An aromatic ring in a strand, with small alanines and a histidine close by, is the most distinctive feature of this site. It belongs to ThiS, the thiamine biosynthesis protein of an unclassified *Saccharospirillum*, a small sulfur carrier.

Target sequence: MALFVNGEVVQLDSGTTLAALMNERYGERDNMAVALNRMVVPRADWARTELNQADRLDVFHAVAGG

That ring is F60. Around it lie the target's strand residues M32, A33, V34 and A35, and a loop running from R38 through M39, V40 and V41 to P42. The surface is mostly nonpolar, but it carries charge too: R38 and R43 are basic, and D58 is acidic. A partner must therefore cover greasy ground while dealing with a few charged groups.

The binder is a 91-residue minibinder.

Starting sequence: MARYRVEANGRVVEVEGESKAAGFLLFALFGNSTEMSVDEFAEKFAGNTLERVLDFAKSMGFRLLEFEESEDSLRFVLEADDLRITVERID

The predicted pose of the binder on its target:
């Protein structure tokens, strides 16, 4: 499947979770924030958030923590 | 439509609608990591509620210093390090 991360096209296997994507692309950074289709997703929800074709992710560094 | 005041980093904005208030709160939390203007950021993320963004901020380590909510009022203060953000319904 193909989706967008900060405007960049990214190819992923079907069933990939947000947690898997974040770990693969950004590693174990503590200060990352994510919005999926313009809706913020708390870190606790990443592992149960499945990504779909044409999803749009916006990834930010949080100003606090880390 | 309710009006809100969002204060952070020496800037105060007043907006109409919870969705715009949530967008400005998100900008105060993350805006330094983006090249978007505050208006562009707030419009892009206007679909988020204040409750969703507040919960998100707490999950990222912000402390909730003050919280008051009733049927027609809302005020809270978030703090992390030297950053303090105040959101208040003002209508």
């Amino acid at each position: 499947m193909a989706l967008f991360v900060n405007g960049e096209v990214v190819q992923l296997d079907s069933g990939t979770t947000l947690a898997a994507l974040m770990n693969e692309r950004y590693g174990e950074r503590d200060n990352m924030a994510v919005a999926l289709n313009r809706m913020v997703v708390p870190r606790a929800d990443w592992a149960r958030t499945e990504l779909n074709q044409a999803d749009r992710l916006d990834v930010f560094h949080a100003v606090a923590g880390g | 439509m309710a009006r809100y005041r969002v204060e952070a980093n020496g800037r105060v904005v007043e907006v109409e609608g919870e969705s715009k208030a949530a967008g400005f709160l998100l900008f105060a939390l993350f805006g330094n990591s983006t090249e978007m203007s505050v208006d562009e950021f707030a419009e892009k993320f206007a679909g988020n509620t204040l409750e969703r963004v507040l919960d998100f901020a707490k999950s990222m380590g912000f402390r909730l210093l003050e919280f008051e909510e009733s049927e027609d009022s809302l005020r809270f203060v978030l703090e992390a390090d030297d950053l303090r953000i105040t959101v208040e319904r003002i209508d």

Both the structures and the effects on binding described here are computed predictions, judged at the interface; nothing has been measured. Each mutant is built from the template, the best design so far, and compared with it. A mutant predicted to bind better becomes the new template; otherwise the template stays as it is. The starting design is the first template, and its predicted placement on the target is too uncertain for its contacts to be read.

## F45I/F56M

Two aromatic residues of the binder change together: F45 on helix 2 becomes isoleucine, and F56 on helix 3 becomes methionine. What either phenylalanine touches in the template cannot be said with confidence.

The double mutant is predicted to diminish binding, so both phenylalanines stay. Its own placement is uncertain as well. Both substitutions remove an aromatic ring, but no contacts are available to show whether that matters, or which position is responsible.

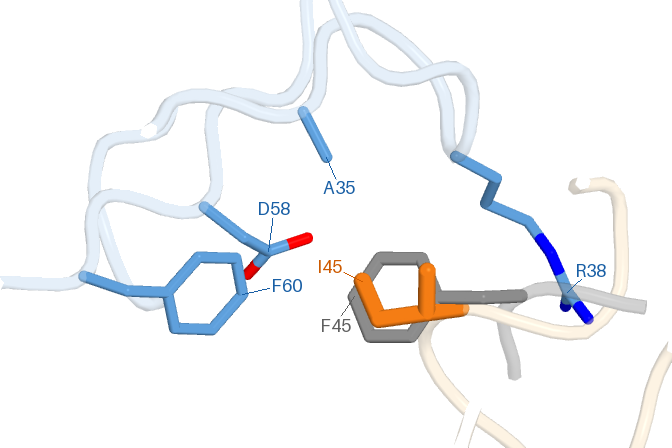
Close-up of F45I, with the old binder side chain in gray, the new one in orange, and the target's A35, R38, D58 and F60 in blue. Here and below, any dashes link polar atoms that lie close in one sampled model; the text goes by what most predictions agree on, which may be fewer bonds.

## M60L

Position 60 lies near the end of the binder's helix 3. Here methionine gives way to leucine, a nonpolar side chain of similar size but different shape. The contacts of M60 are, again, unknown.

This substitution is predicted to boost binding, and L60 enters the template. The new leucine rests against the target's A62. A compact nonpolar side chain plausibly suits a small nonpolar neighbor, though without a reliable earlier structure the comparison is incomplete.

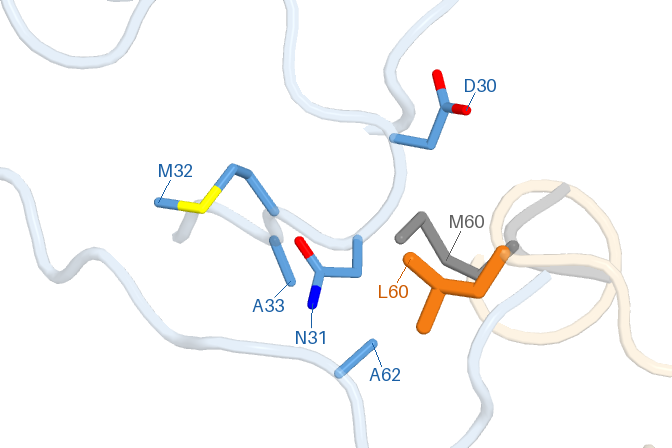
Close-up of M60L beside the target's D30, N31, M32, A33 and A62.

## F30L/K44Y

F30, on the binder's helix 1, packs against the target's A33, F60 and A62. K44, on helix 2, lies against R38 and forms a salt bridge with D58. In this mutant, F30 becomes leucine and K44 becomes tyrosine.

Together the two substitutions are predicted to boost binding greatly, and both are kept. L30 touches only F60, while Y44 packs on R38 and D58 and hydrogen-bonds to D58. Some contacts elsewhere disappear, including that of the binder's F45 with D58. One likely factor is charge: tyrosine still engages the acid but no longer sets a positive group beside R38. The gain belongs to the pair, however, and cannot be divided between them.

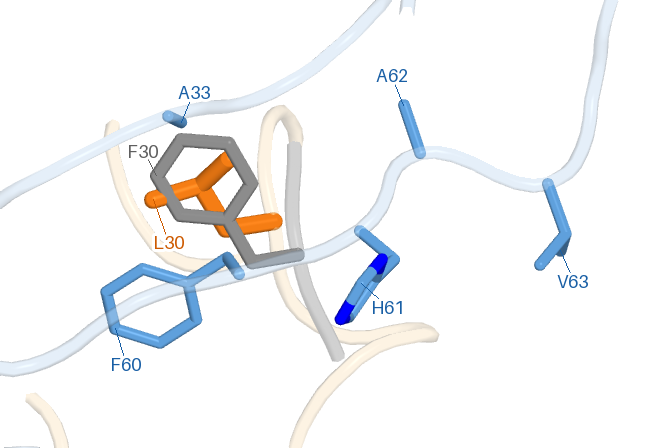
Close-up of F30L near the target's A33, F60, H61, A62 and V63.

## F45Y/R52L/S59D

Three binder positions change at once. F45 packs on the target's A35, R38 and F60, and becomes tyrosine. R52, on helix 3, packs on M39 and V40 and hydrogen-bonds to the backbone of V40; it becomes leucine. S59, further along that helix, touches P42 and becomes aspartate.

The triple mutant is predicted to boost binding, and all three substitutions carry forward. Y45 keeps R38 and gains a hydrogen bond to D58. L52 packs on V40 and P42. D59 packs on A33 and R43, its side chain hydrogen-bonds to the backbone of R43, and its own backbone pairs with that of M32. An acid near a basic residue, and a nonpolar side chain against V40 and P42, are both sensible matches, but no single substitution can claim the improvement.

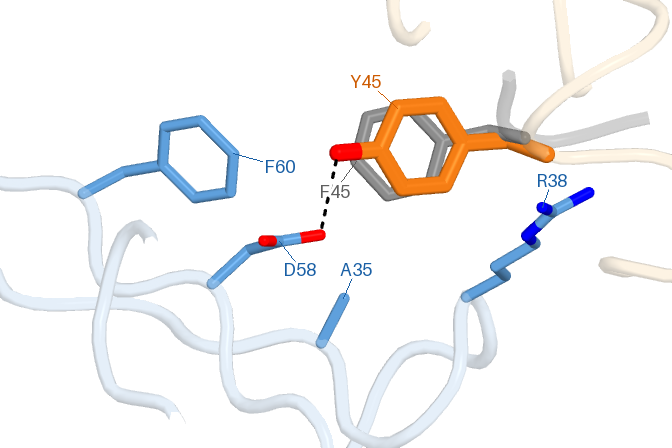
Close-up of F45Y near the target's A35, R38, D58 and F60.

## D59E

The next mutant lengthens the new acid on the binder's helix 3 by one carbon. D59 packs on the target's A33 and R43, bonds through its side chain to the backbone of R43, and through its own backbone to M32.

Small as it looks, the substitution is predicted to diminish binding greatly, and D59 stays. E59 keeps the hydrogen bond to the backbone of R43 and adds a contact with P42, but loses A33 and the backbone pairing with M32. The binder's F56 also loses V34 and F60. Since the charge is unchanged, the extra length is the likely culprit.

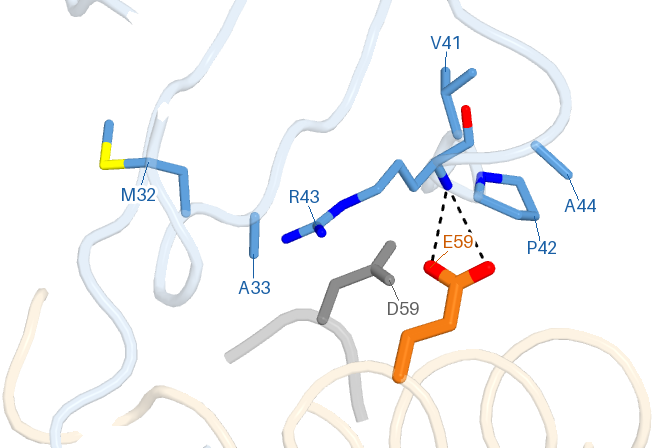
Close-up of D59E near the target's M32, A33, V41, P42, R43 and A44.

## Y44K/L60M

This double mutant returns two positions to their starting residues. Y44 packs on the target's R38, and L60 packs on A33, F60 and H61. They become lysine and methionine.

The pair is predicted to diminish binding, and the template is unchanged. Curiously, both new side chains touch the same target residues as the old ones; the one listed loss is the contact of the binder's F56 with V34. Placing a positive lysine against a positive arginine may contribute, but the two effects cannot be separated.

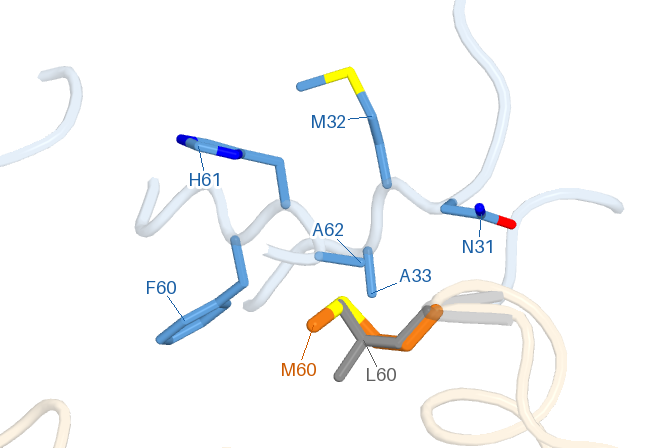
Close-up of L60M near the target's N31, M32, A33, F60, H61 and A62.

## V53F

V53, on the binder's helix 3, only grazes the target's V40. Phenylalanine puts a much larger side chain there.

Binding is predicted to diminish greatly, so valine remains. F53 makes no steady contact with the target at all. Nearby, Y45 picks up A35 and F60 while F56 loses V34. The added bulk probably disturbs the surrounding packing without finding a partner of its own.

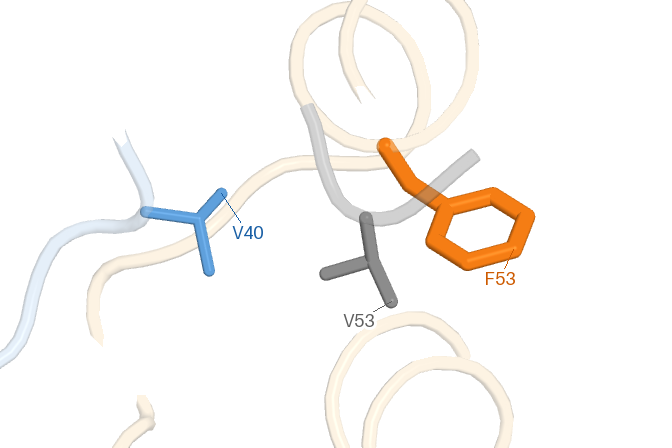
Close-up of V53F near the target's V40.

## D81E

D81 sits in a binder loop at the edge of the interface, lightly brushing the target's A64 and G65. Glutamate keeps the charge and adds length.

This substitution is predicted to leave binding essentially unchanged, and it is not carried forward. E81 still brushes A64 but no longer reaches G65. With so little contact before or after, a small response is unsurprising.

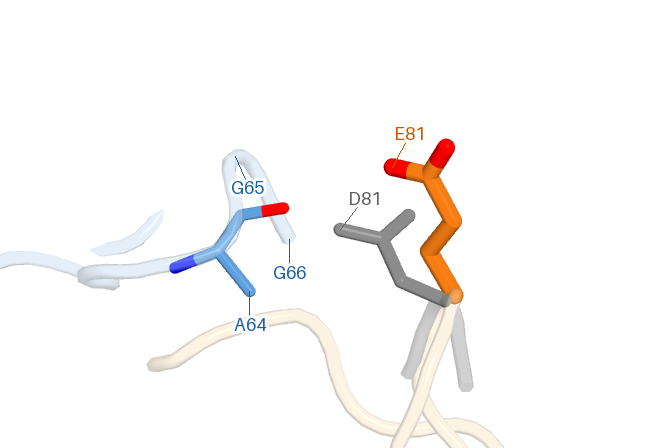
Close-up of D81E near the target's A64, G65 and G66.

## D81V

The same loop position now receives valine, which is nonpolar, in place of the aspartate that brushes A64 and G65.

The mutant is predicted to diminish binding, and D81 stays. V81 actually packs more firmly on the target's G65, so the contact alone does not explain the loss. A nonpolar side chain may simply be poorly suited to the rim of the interface, where water is near.

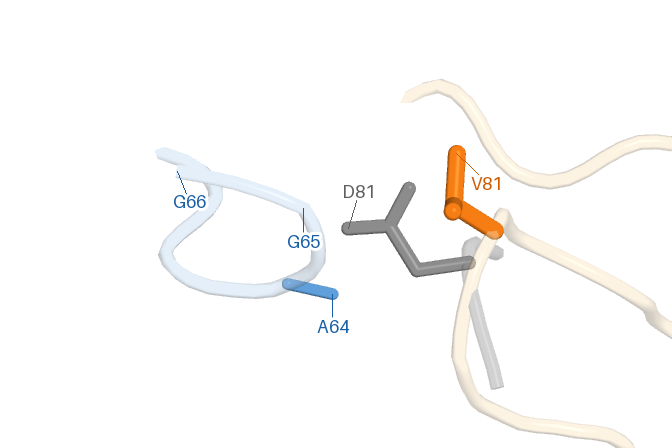
Close-up of D81V near the target's A64, G65 and G66.

## Y44F/D59Y/L83Y

Here Y44, which packs on the target's R38, loses its hydroxyl to become phenylalanine. D59, with its contacts to M32, A33 and R43, becomes tyrosine. L83, on the binder's strand 5, has no steady target contact and also becomes tyrosine.

Together these substitutions are predicted to diminish binding greatly, and none is kept. The mutant's placement on the target is no longer reliable, so there are no new contacts to read. Replacing the acid at 59 removes its charge near R43, which may hurt, but the blame cannot be assigned among the three.

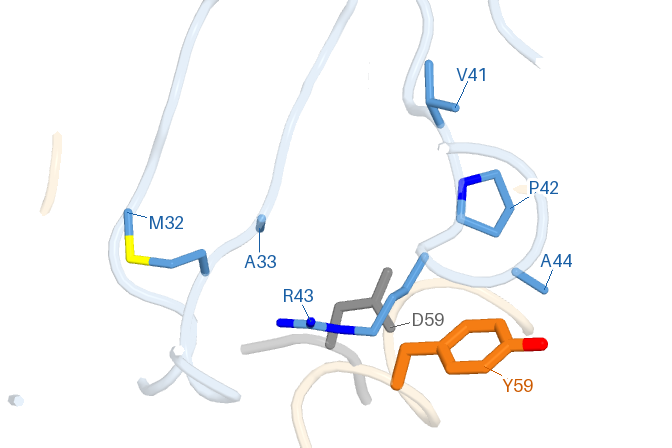
Close-up of D59Y near the target's M32, A33, V41, P42, R43 and A44.

## D81N

Asparagine is close to aspartate in size and remains polar, but carries no charge. It replaces D81, whose touch on the target's A64 and G65 is light.

Binding is predicted to stay about the same, and the template keeps its aspartate. N81 has no steady contact with the target. The negative charge at this position therefore seems to matter little.

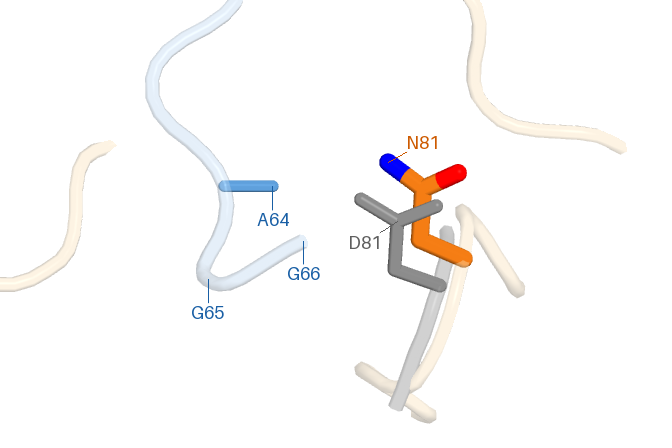
Close-up of D81N near the target's A64, G65 and G66.

## G61Y

G61 lies in the loop just after the binder's helix 3 and barely meets the target's N31. Tyrosine replaces a residue with no side chain by one of the largest.

The mutant is predicted to diminish binding greatly, and glycine stays. Y61 packs on the target's D30, and Y45 gains F60, but the binder's F56 loses both V34 and F60, and D59 loses its backbone hydrogen bond with M32. The likeliest reason is bulk: one new contact comes at the expense of better-placed neighbors.

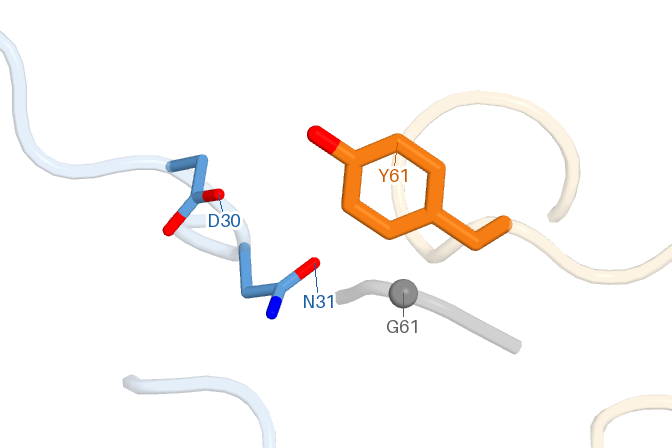
Close-up of G61Y near the target's D30 and N31.

## D81N/L83Y

D81N returns, now joined by L83Y. D81 brushes A64 and G65 of the target, while L83 makes no steady contact.

The pair is predicted to diminish binding greatly, so neither is adopted. Yet the new side chains do find partners: N81 hydrogen-bonds to the backbone of G65, and Y83 packs on A64. Elsewhere, L60 loses H61. Because D81N alone changes little, the larger, more polar tyrosine at 83 is the probable source of the harm, although the visible contacts do not show how.

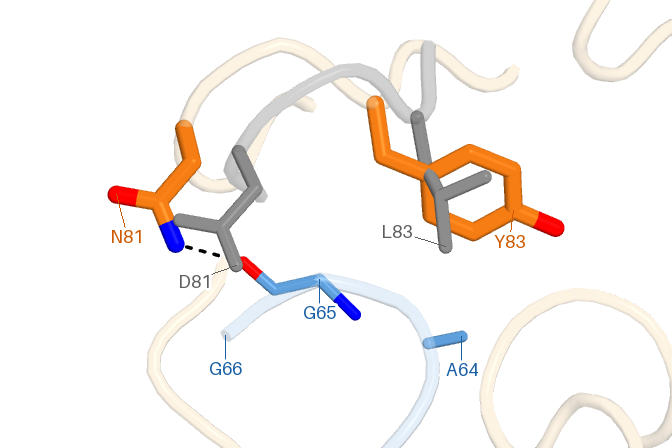
Close-up of D81N/L83Y near the target's A64, G65 and G66.

## L60I

L60 packs on the target's A33, F60 and H61. Isoleucine has the same atoms in a different arrangement, branching closer to the backbone.

Even so, the substitution is predicted to diminish binding greatly, and leucine stays. I60 holds A33 and gains A62, but gives up F60 and H61. The binder's F56 also loses V34 and F60, and D55 loses P42. With size and polarity equal, the shape of the side chain is the likely cause.

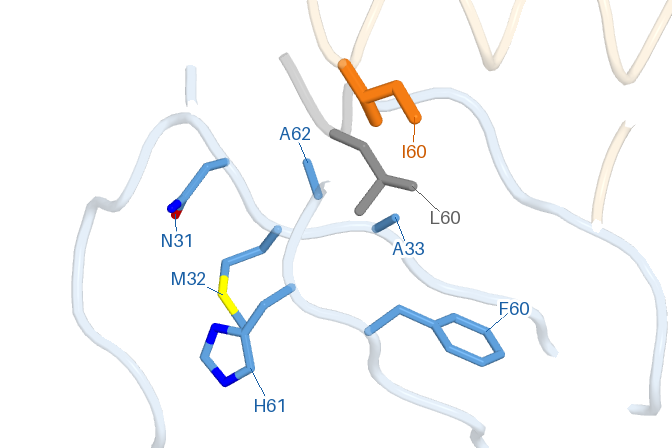
Close-up of L60I near the target's N31, M32, A33, F60, H61 and A62.

## F56L

F56, midway along the binder's helix 3, packs on four target residues: A33, V34, V40 and F60. Leucine is also nonpolar, but smaller and without a ring.

The mutant is predicted to diminish binding, and F56 is retained. L56 keeps A33 and V40 but misses V34 and F60. D59 loses its backbone bond with M32 too, despite scattered gains elsewhere. The smaller side chain probably covers too little of the nonpolar surface.

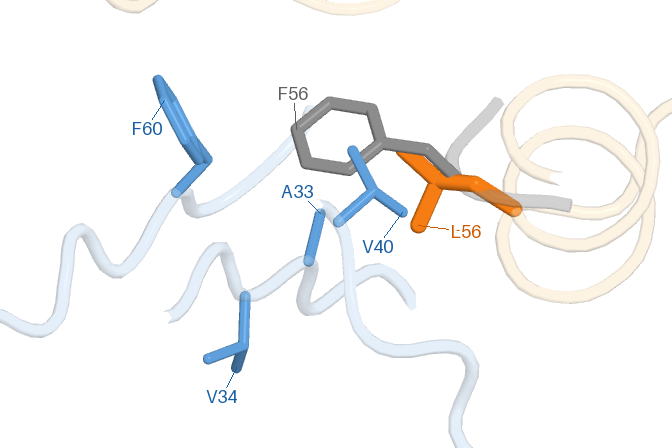
Close-up of F56L near the target's A33, V34, V40 and F60.

## D55V/F56Y/A80W

D55 packs on the target's P42, F56 covers A33, V34, V40 and F60, and A80, on the binder's strand 4, has no steady contact. They become valine, tyrosine and tryptophan.

This triple mutant is predicted to diminish binding greatly, and the template stands. V55 still packs on P42, Y56 hydrogen-bonds to the backbone of V34 but loses F60, and W80 reaches A64 and G65. Meanwhile D59 loses M32, A33 and its packing on R43. The new contacts evidently do not compensate, but which substitution does the damage remains open.

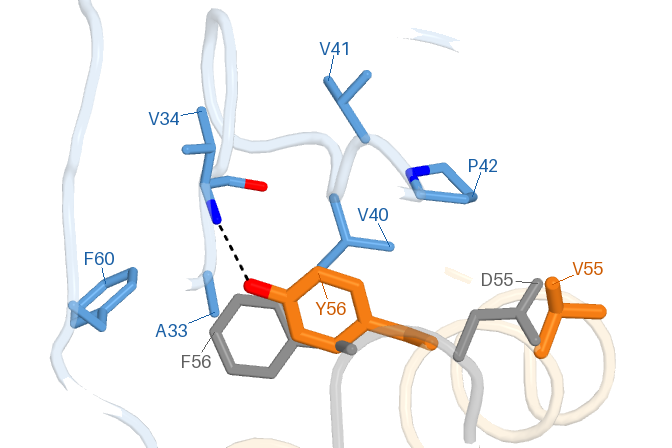
Close-up of D55V/F56Y near the target's A33, V34, V40, V41, P42 and F60.

## L30A

L30, on the binder's helix 1, packs on the target's F60. Alanine trims that side chain to a single methyl group.

The substitution is predicted to boost binding, and A30 joins the template. It still packs on F60, while Y45 gains A35 and F56 gives up V34. A smaller side chain may let its neighbors settle better around the ring.

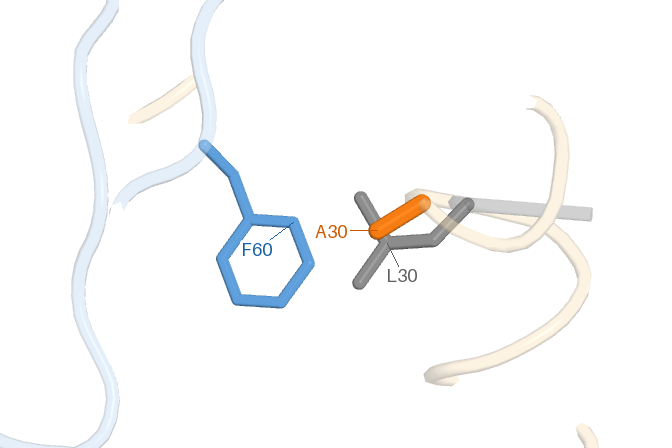
Close-up of L30A near the target's F60.

## D59N

Asparagine replaces D59, matching its size but not its charge. The aspartate packs on the target's A33 and R43, with hydrogen bonds to the backbones of M32 and R43.

Binding is predicted to diminish, and the acid remains. N59 keeps the backbone bond with M32 and its packing on R43, but loses A33 and the side chain's bond to the backbone of R43, a bond the binder's D55 now makes instead. Losing a negative charge beside a basic residue is a plausible reason.

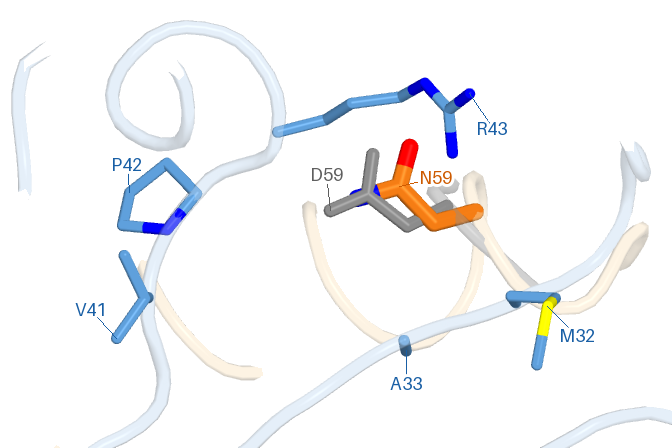
Close-up of D59N near the target's M32, A33, V41, P42 and R43.

## N48Q/F56H

N48, in a binder loop, hydrogen-bonds through its side chain to the backbones of the target's R38 and V40, and packs on M39 and V40. F56 packs on A33, V40 and F60. They become glutamine and histidine.

The double mutant is predicted to diminish binding greatly, and the template is unchanged. Its placement is no longer reliable, so no new contacts can be described. Histidine is more polar than phenylalanine, a poor match for a nonpolar patch, but the longer glutamine may share the blame.

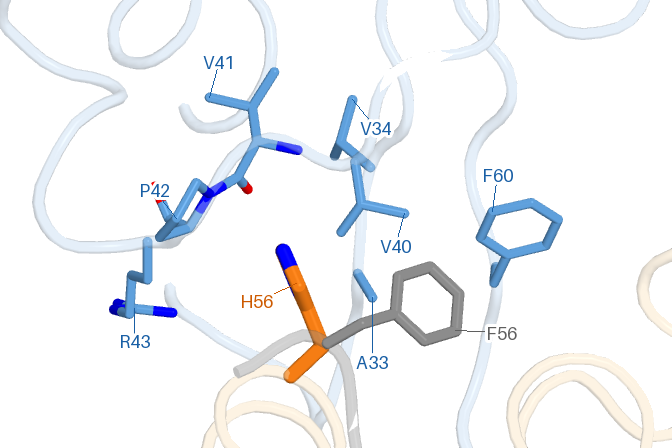
Close-up of F56H near the target's A33, V34, V40, V41, P42, R43 and F60.

## The final design

The template standing after this last mutant is the best design overall. It differs from the start by F30A, K44Y, F45Y, R52L, S59D and M60L, and is predicted to bind far better, with a confidently modelled interface.

Final sequence: MARYRVEANGRVVEVEGESKAAGFLLFALAGNSTEMSVDEFAEYYAGNTLELVLDFAKDLGFRLLEFEESEDSLRFVLEADDLRITVERID

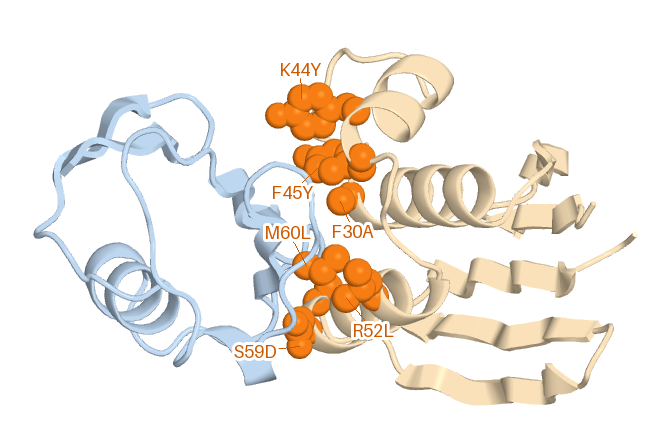
The whole final complex, with the target in pale blue, the binder in pale orange, and the side chains that differ from the start as orange spheres.

## What this target wants from a binder

The predictions favor a binder whose helix 3 carries most of the interface. At position 56 they favor phenylalanine, packed on the target's A33, V40 and F60. Leucine alone is predicted to be worse, and methionine, tyrosine and histidine appear only in combinations that also lose. At position 60, leucine is favored against A33, F60 and H61; isoleucine is a poor substitute, and methionine does worse in the two comparisons available, one of them shared with Y44K.

Position 59 favors aspartate near R43. Glutamate shows that charge alone is not enough, and asparagine that size alone is not enough. L52 and D55 add contacts with P42, and L52 also covers V40, but neither has been tested alone.

On helix 2, tyrosines at 44 and 45 are favored beside R38, with Y45 also bonded to D58. Their support comes only from combined substitutions, so it is less certain. N48 holds the backbones of R38 and V40, and the one mutant that changes it, together with F56, fares badly. On helix 1, a small alanine at position 30 is favored against F60.

The predictions advise against bulk at positions 53 and 61, and probably at 83. At the rim, position 81 tolerates polar side chains but not valine. The broader lesson is that an added contact is not automatically a gain: several mutants touch the target in new places and are still predicted to bind less well, often as contacts around F56 or D59 are lost.